# Fitting a minibinder to the strand edge of a Legionella P-type ATPase

An exposed β-strand offers a binder backbone hydrogen bonds, but water can make those just as well. A partner has to pair with the strand and also suit the surrounding mixture of nonpolar and charged side chains. This was the problem posed by a site on the soluble P-type ATPase from Legionella, whose sequence here may represent a single domain.

Target sequence: MGHSMIKVNIPGFTDLTIHDVILDYNGTLAVDGLLITGVASELIELSKKVTIHVVTGDSLGTAKSELQGIPCNVLIVPPMEQGLAKQNYLQKLNAKETVSIGNGRNDQQVMKDSAVGILILGKEGTAVEALNAADIVVSNIFDAINLLQHPNRLLSTLRS

Starting minibinder, 63 residues: SAVPVEIRGGPVYFPPDFEELGIVAILKLSPERYAELEPELRERLPVFRRGENIFLLIARDRS

Here is the predicted structure of the unmutated complex.
């Protein structure tokens, strides 16, 4: 049983086939180092369709334990090198088939180089550079995941 | 902490106005990509401009 892919059809974007998702941790999946309630189950369901990669400085030291049991690759990187680490990680994947999701300035280049960059604009604030680099802005991680999991619902909303 | 989304050319301000505005997402498009949208979509979707980009406001499903 292999991974399938997600076909995404977003207005104004080329039709996309997505195999990989690169995610930030703090401010994207987690608040104060703890997974947002309900995120674990959403990631498990998403992992059935794509390969999930979490790349993080993990400044609070909780990412691996919080992500335990979720089918995803976790890369812990030095906090001062997160942007370069995410960019290098994307280069090991097919960038044209990768979505990046994040909320910080460390996401600027990976969002520009990915097929789609999704910015989560939360109450914690965001870097202006990430906003300028992103293709899509949502207010929470669940809406970001729903865009990938249910592309027909987005298209139906746009067409009705 | 919350600021409204400005629809015309000014700074973009977010939450909690996503919920009050019924918005799920904002798509950032170049003018070229915006012009390639189906005309029906261009007529229905609320937009605002900032710099060289056009921002489309995508409504939540309200059924």
């Amino acid at each position: 049983m292999g991974h399938s892919m997600i076909k995404v059809n977003i207005p104004g974007f080329t039709d996309l086939t997505i195999h990989d998702v690169i995610l930030d941790y703090n401010g994207t999946l987690a608040v104060d180092g703890l997974l947002i309630t309900g995120v674990a189950s959403e990631l498990i369901e998403l992992s059935k369709k794509v390969t999930i990669h979490v790349v993080t400085g993990d400044s609070l030291g909780t990412a691996k334990s919080e992500l335990q049991g979720i089918p995803c690759n976790v890369l812990i990187v030095p906090p001062m090198e997160q942007g370069l680490a995410k960019q290098n990680y994307l280069q090991k994947l097919n960038a044209k088939e990768t979505v990046s999701i994040g909320n910080g300035r460390n996401d600027q280049q990976v969002m520009k180089d990915s097929a789609v960059g999704i910015l989560i604009l939360g109450k914690e604030g965001t870097a202006v550079e990430a906003l300028n680099a992103a293709d899509i802005v949502v207010s929470n991680i669940f809406d970001a995941i729903n865009l990938l999991q249910h592309p027909n619902r987005l298209l139906s909303t746009l067409r009705s | 902490s919350a600021v409204p989304v400005e629809i015309r050319g000014g700074p973009v301000y977010f939450p909690p106005d996503f919920e009050e505005l019924g918005i799920v997402a904002i798509l950032k498009l170049s003018p070229e990509r915006y012009a390639e949208l189906e005309p029906e979509l261009r007529e229905r979707l609320p937009v605002f401009r900032r710099g060289e980009n056009i921002f489309l406001l995508i409504a939540r499903d309200r059924s």

All structures and effects on binding were computed rather than measured. Each mutant was compared with the working design, the best sequence up to that point.

In the starting model, binder I26 and K28 formed backbone hydrogen bonds with target V137 and D135. Around this pairing, the binder's loops and helices reached the target loop at P11–F13 and the target's C-terminal end.

## The pairing strand and its flanks

R33H weakened predicted binding. In the binder's first helix, R33 had rested against target G12 and hydrogen-bonded to its backbone. The mutant could not be placed reliably on the target, so its contacts were unknown, but histidine may have been too short to reach that backbone.

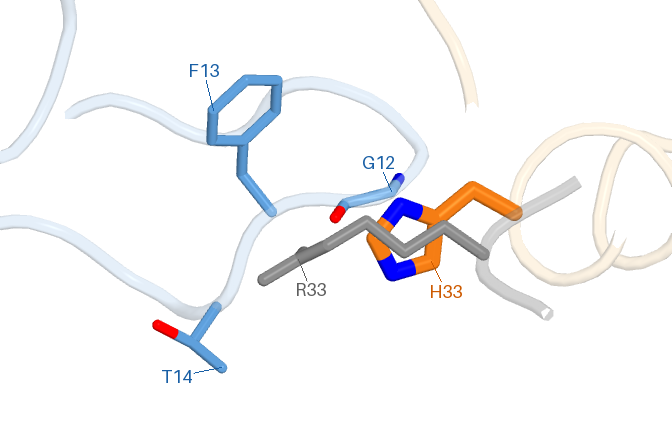
R33H beside target G12, F13 and T14, with the old side chain in gray, the new one in orange and target residues in blue. Here and below, any dashes link polar atoms that lie close in one sampled model; a bond that most other predictions lack is treated as absent in the text.

With R60N, predicted affinity was essentially unchanged, and arginine was kept. This binder loop residue had formed a salt bridge with target D143, whereas asparagine made no lasting contact. Elsewhere, binder P15 met target L121 and binder F55 met target L131. These contacts may have compensated, or the bridge may have been worth little, as is common for charges exposed to water.

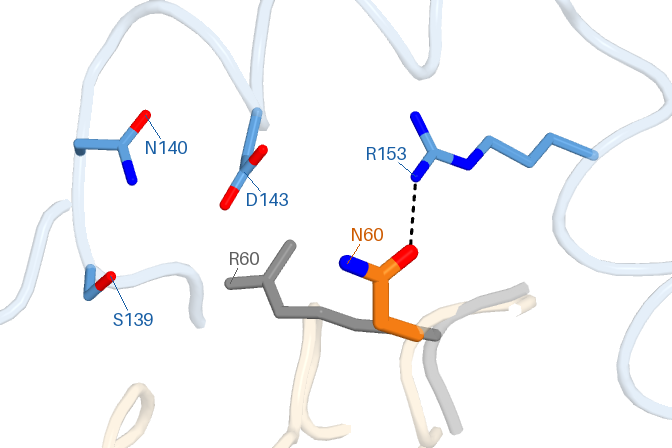
R60N near target S139, D143 and R153.

V24P was predicted to destabilize the complex severely. Binder V24 lay against target D143, in the strand that paired with the target, and the mutant had no dependable binding geometry. Proline lacks an amide hydrogen and restricts the backbone, so it probably distorted this strand.

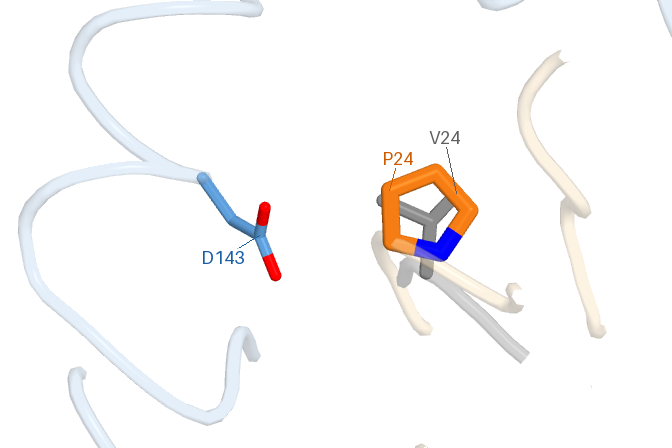
V24P next to target D143.

L29D gave a poorer predicted binder. Farther along the same binder strand, L29 had covered target G12 and F13. The mutant's position was uncertain, but aspartate would be costly to strip of water beside an aromatic ring that offers no countercharge.

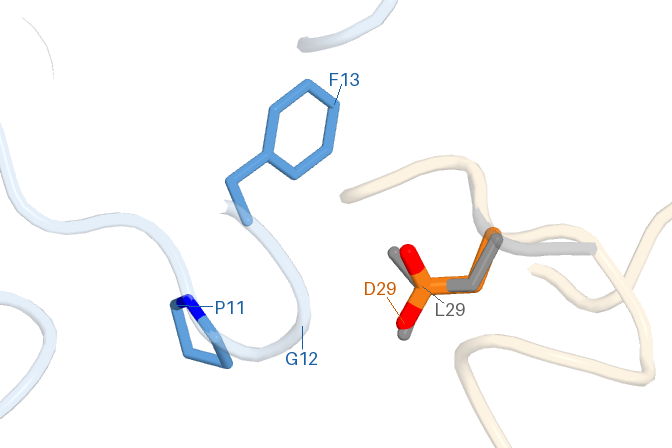
L29D beside target P11, G12 and F13.

R44N was computed to be roughly neutral and was not adopted. From the binder's second helix, R44 had hydrogen-bonded to the backbone of target L158 and S160 and leaned on R159. Asparagine kept none of these contacts, but binder E38 gained a salt bridge with target R159, which may have offset the loss.

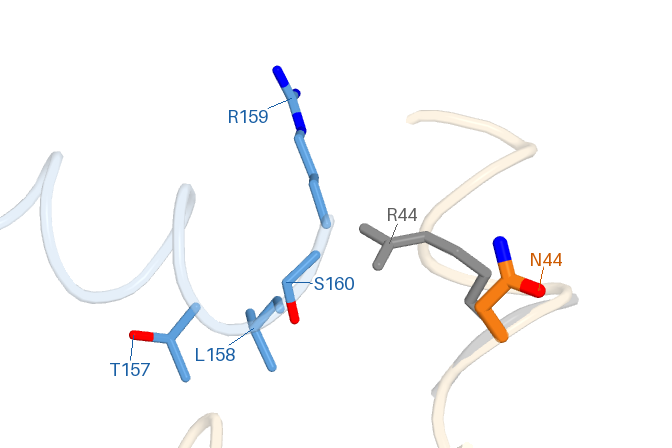
R44N at target residues T157 through S160.

Predicted binding held about level with V24R, so valine stayed. Arginine exchanged the contact with target D143 for one with target R153, including a hydrogen bond to its backbone. The position evidently had room for a long side chain, supporting the idea that proline's difficulty lay in the backbone.

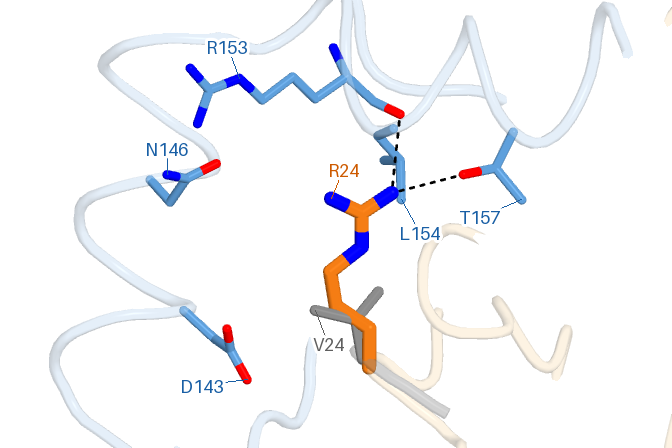
V24R among target D143, R153, L154 and T157.

## Nonpolar side chains around the strand

F18V decreased predicted affinity. The ring of F18 had extended from a binder loop onto target V138 and S139. No trustworthy arrangement emerged for the mutant. Valine is also nonpolar, so the loss suggested that reach or a broad, flat surface mattered here.

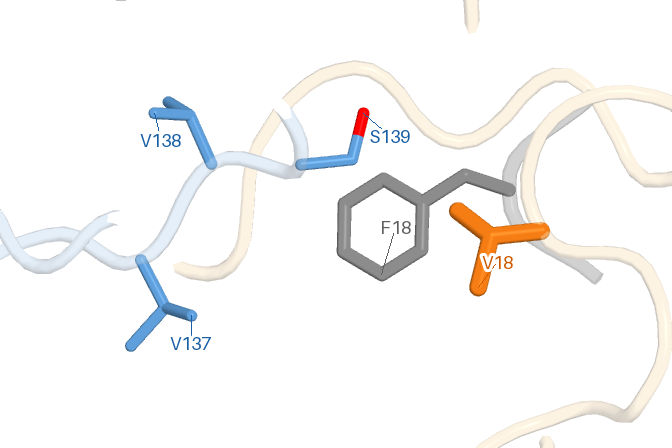
F18V beside target V137, V138 and S139.

F18Q was computed to be unfavorable as well, again without a reliable model of its contacts. Glutamine reaches farther than valine, but its polar amide was probably a poor substitute for the ring against target V138 and S139.

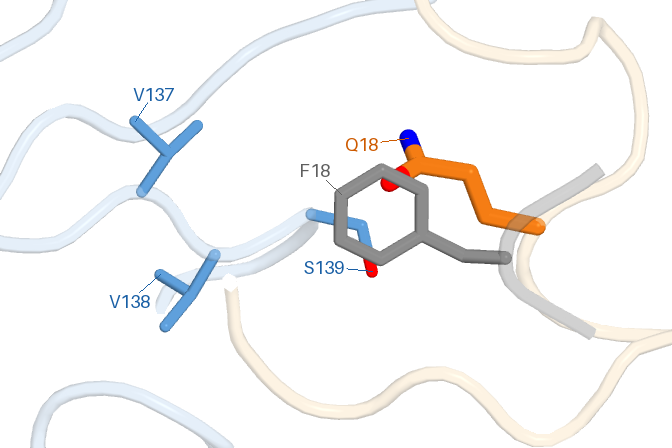
F18Q facing target V137, V138 and S139.

For L37S, predicted binding was weaker. Leucine in this binder loop had touched the nonpolar ring of target P11. Although the mutant could not be positioned with confidence, a small, polar serine would be expected to leave that ring less covered.

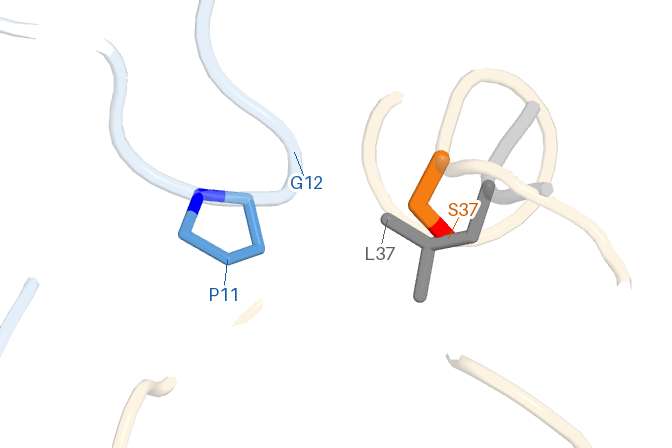
L37S near target P11 and G12.

L37F also made a poorer predicted binder, with an equally uncertain placement. Phenylalanine preserves nonpolar character but is bulkier and flatter than leucine. Taken with serine, it suggested that the contact with target P11 depended on shape as well as hydrophobicity.

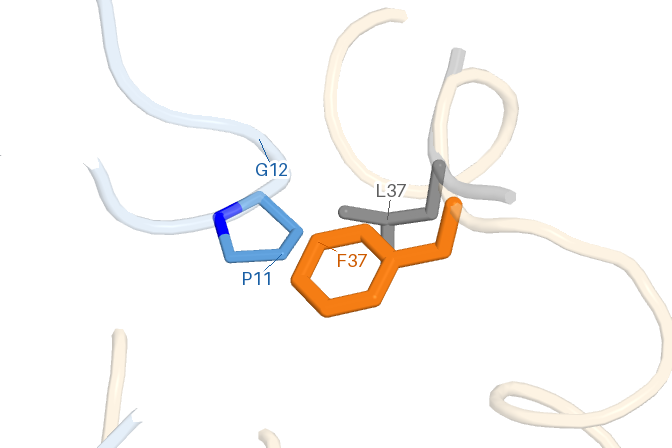
L37F alongside target P11 and G12.

V24L increased predicted affinity and entered the working design. Like valine, leucine lay against target D143. Along the strand, binder K28 gained contact with target N132, while binder L27 lost touch with target I10. Leucine may have filled the space better than valine, without arginine's charge or proline's backbone constraint, although the contacts did not settle the reason.

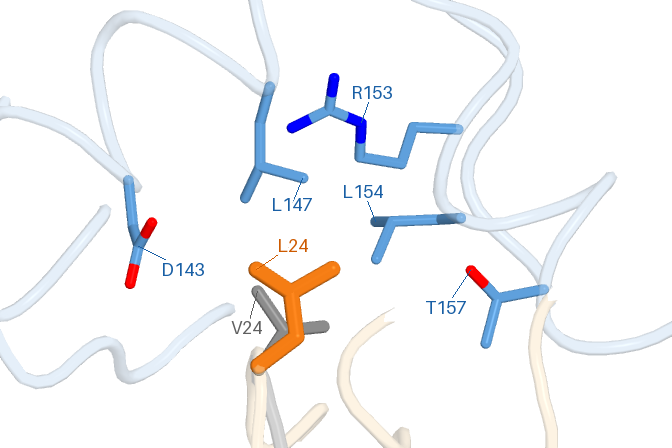
V24L among target D143, L147, R153 and L154.

## The binder's tail and connecting loops

R62A left predicted affinity about where it was and was not carried forward. Neither residue made a persistent target contact from the binder's tail, consistent with a position outside the interface.

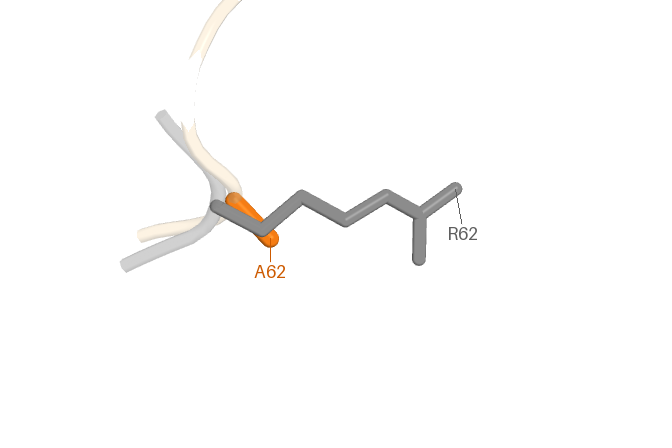
R62A, with no target residue close enough to be drawn.

F18S was predicted to destabilize the complex. In the working design, binder F18 touched target L121, V137, V138 and S139, and serine held on to none of them. The binder shifted: its F14 moved from target L131 toward V137 and V138, and its L27 left target I136. All the replacements tried for F18 thus pointed to a need for a large nonpolar side chain.

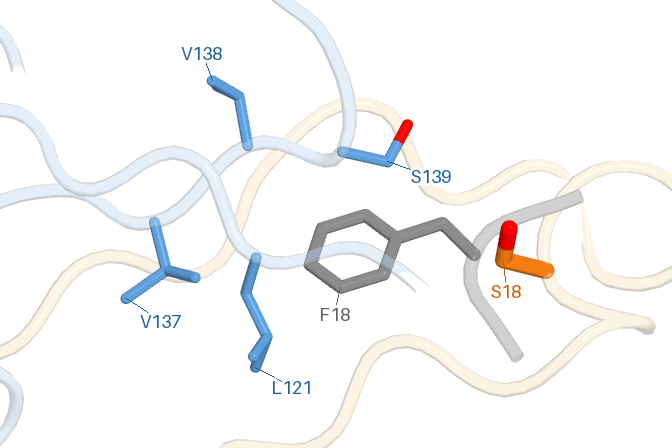
F18S with target L121, V137, V138 and S139.

E38R made no appreciable difference to predicted binding, and glutamate remained. In this binder loop, E38 had only grazed target R159, while arginine hydrogen-bonded to the backbone of target R159 and S160. However, binder R44 lost its bond to target L158, and binder L27 and K28 lost packing against target P11 and N132, respectively. The gains and losses may have cancelled.

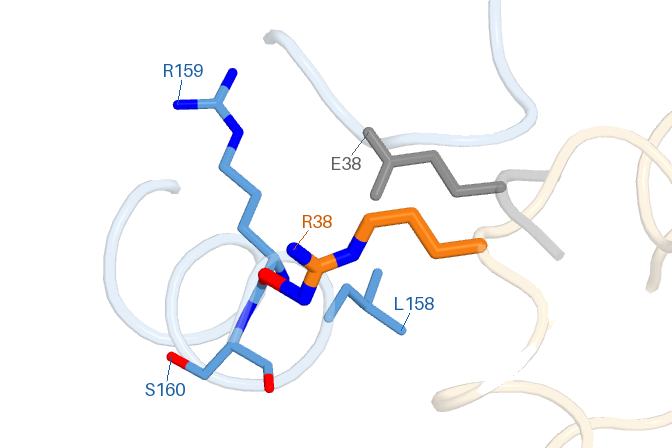
E38R beside target L158, R159 and S160.

## The binder's strands and the surfaces facing them

P11Y strengthened predicted binding and joined V24L in the working design. Proline in the binder's second strand had made no stable target contact, whereas tyrosine lay against target T126 and A127. New backbone hydrogen bonds linked binder G10 to target V128 and binder V12 to target T126, although binder F14 and F18 gave up some contacts. The ring added surface, and removing proline may have freed the strand to pair; this mutant could not separate those effects.

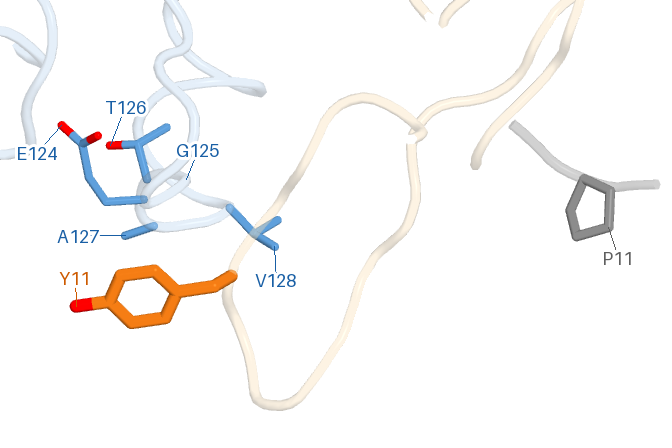
P11Y near target G125, T126, A127 and V128, with the old binder laid onto the new pose.

R50V was computed to be highly favorable and was carried forward. Arginine in the binder's fourth strand had found no steady partner, but valine settled against target V128. Binder Y11 also reached target R105, and binder I26 and L27 closed against target V137 and I136, while binder V12 and F14 lost some packing. A compact nonpolar group probably suited target V128 much better than a long, charged one.

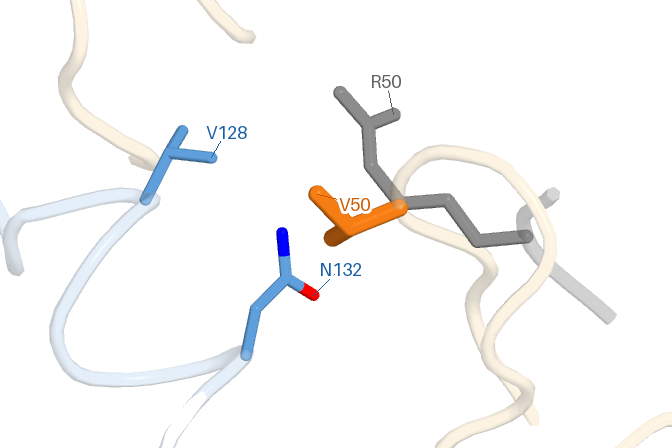
R50V beside target V128 and N132.

With A25D, predicted affinity decreased. Alanine in the binder's pairing strand had lightly brushed target I136, V137, V138 and L154. Aspartate formed a salt bridge with target R153 and touched L154, but binder L27 left target I136, and binder R44 lost its bonds to target T157 and S160. The bridge probably could not repay the cost of putting a charge in such nonpolar surroundings.

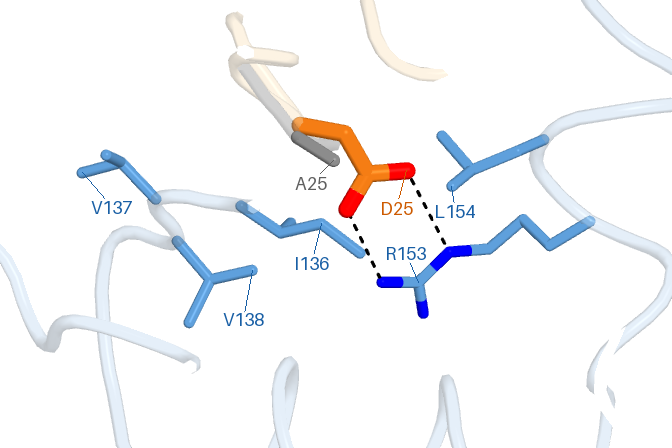
A25D among target I136, V138, R153 and L154.

I7W produced a far poorer predicted binder. Isoleucine in the binder's first strand had scarcely reached target V128; tryptophan made fuller contact, and binder L27 gained contact with target F13. These contacts did not explain the loss, a reminder that touching more of a target need not improve a design.

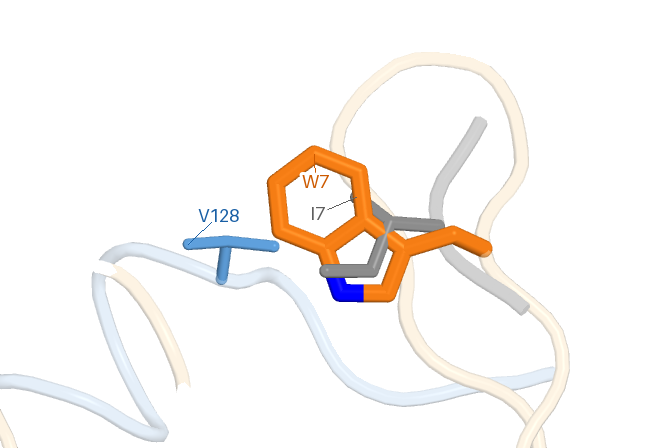
I7W next to target V128.

V50S made predicted binding much weaker, so valine was retained. Serine traded the nonpolar contact with target V128 for a hydrogen bond to target N132. Binder Y11 also lost target R105, and binder R44 lost its bond to target T157. Since both serine and arginine fell far below valine, its advantage probably came from nonpolar packing rather than small size alone.

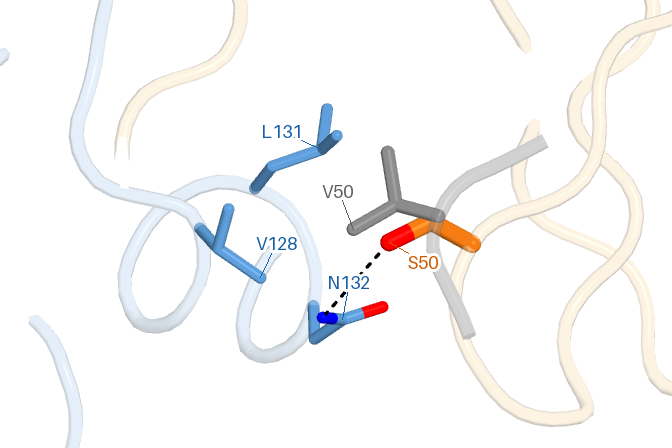
V50S near target V128, L131 and N132.

## The whole interface

The best design carried P11Y/V24L/R50V, and its predicted binding was far stronger than that of the start.

Final sequence: SAVPVEIRGGYVYFPPDFEELGILAILKLSPERYAELEPELRERLPVFRVGENIFLLIARDRS

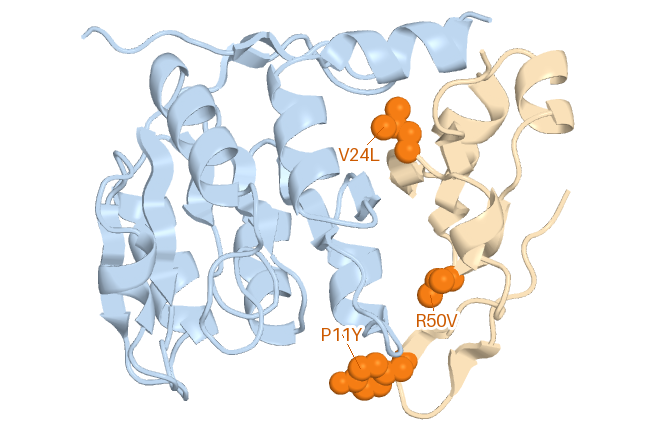
The final complex, with the target in pale blue, the binder in pale orange and side chains that differ from the start as orange spheres.

The confidently modelled interface rested on backbone pairing: binder I26 and K28 with target V137 and D135, and binder G10 and V12 with target V128 and T126. Around it, binder F14 covered target L121, binder F55 met target L131, and binder L41 and I58 lay against target L158, although these positions were never varied.

The predictions favored a compact nonpolar side chain at binder position 50 against target V128, tyrosine at 11 along target G125–A127, and leucine at 24. They also favored keeping the binder's small A25, its long hydrogen-bond donor R33, and its nonpolar F18, L29 and L37, though the last three, like L24, were not prominent contacts in the final model. Binder positions 38, 44, 60 and 62 tolerated the changes tried.

The changes to avoid were proline at 24, aspartate at 25 or 29, a polar or charged group at 50, smaller or polar residues at 18, serine at 37, and bulky rings at 7 or 37. Overall, the predictions favored undisturbed backbone pairing surrounded by well-fitted nonpolar side chains over extra salt bridges or side-chain hydrogen bonds.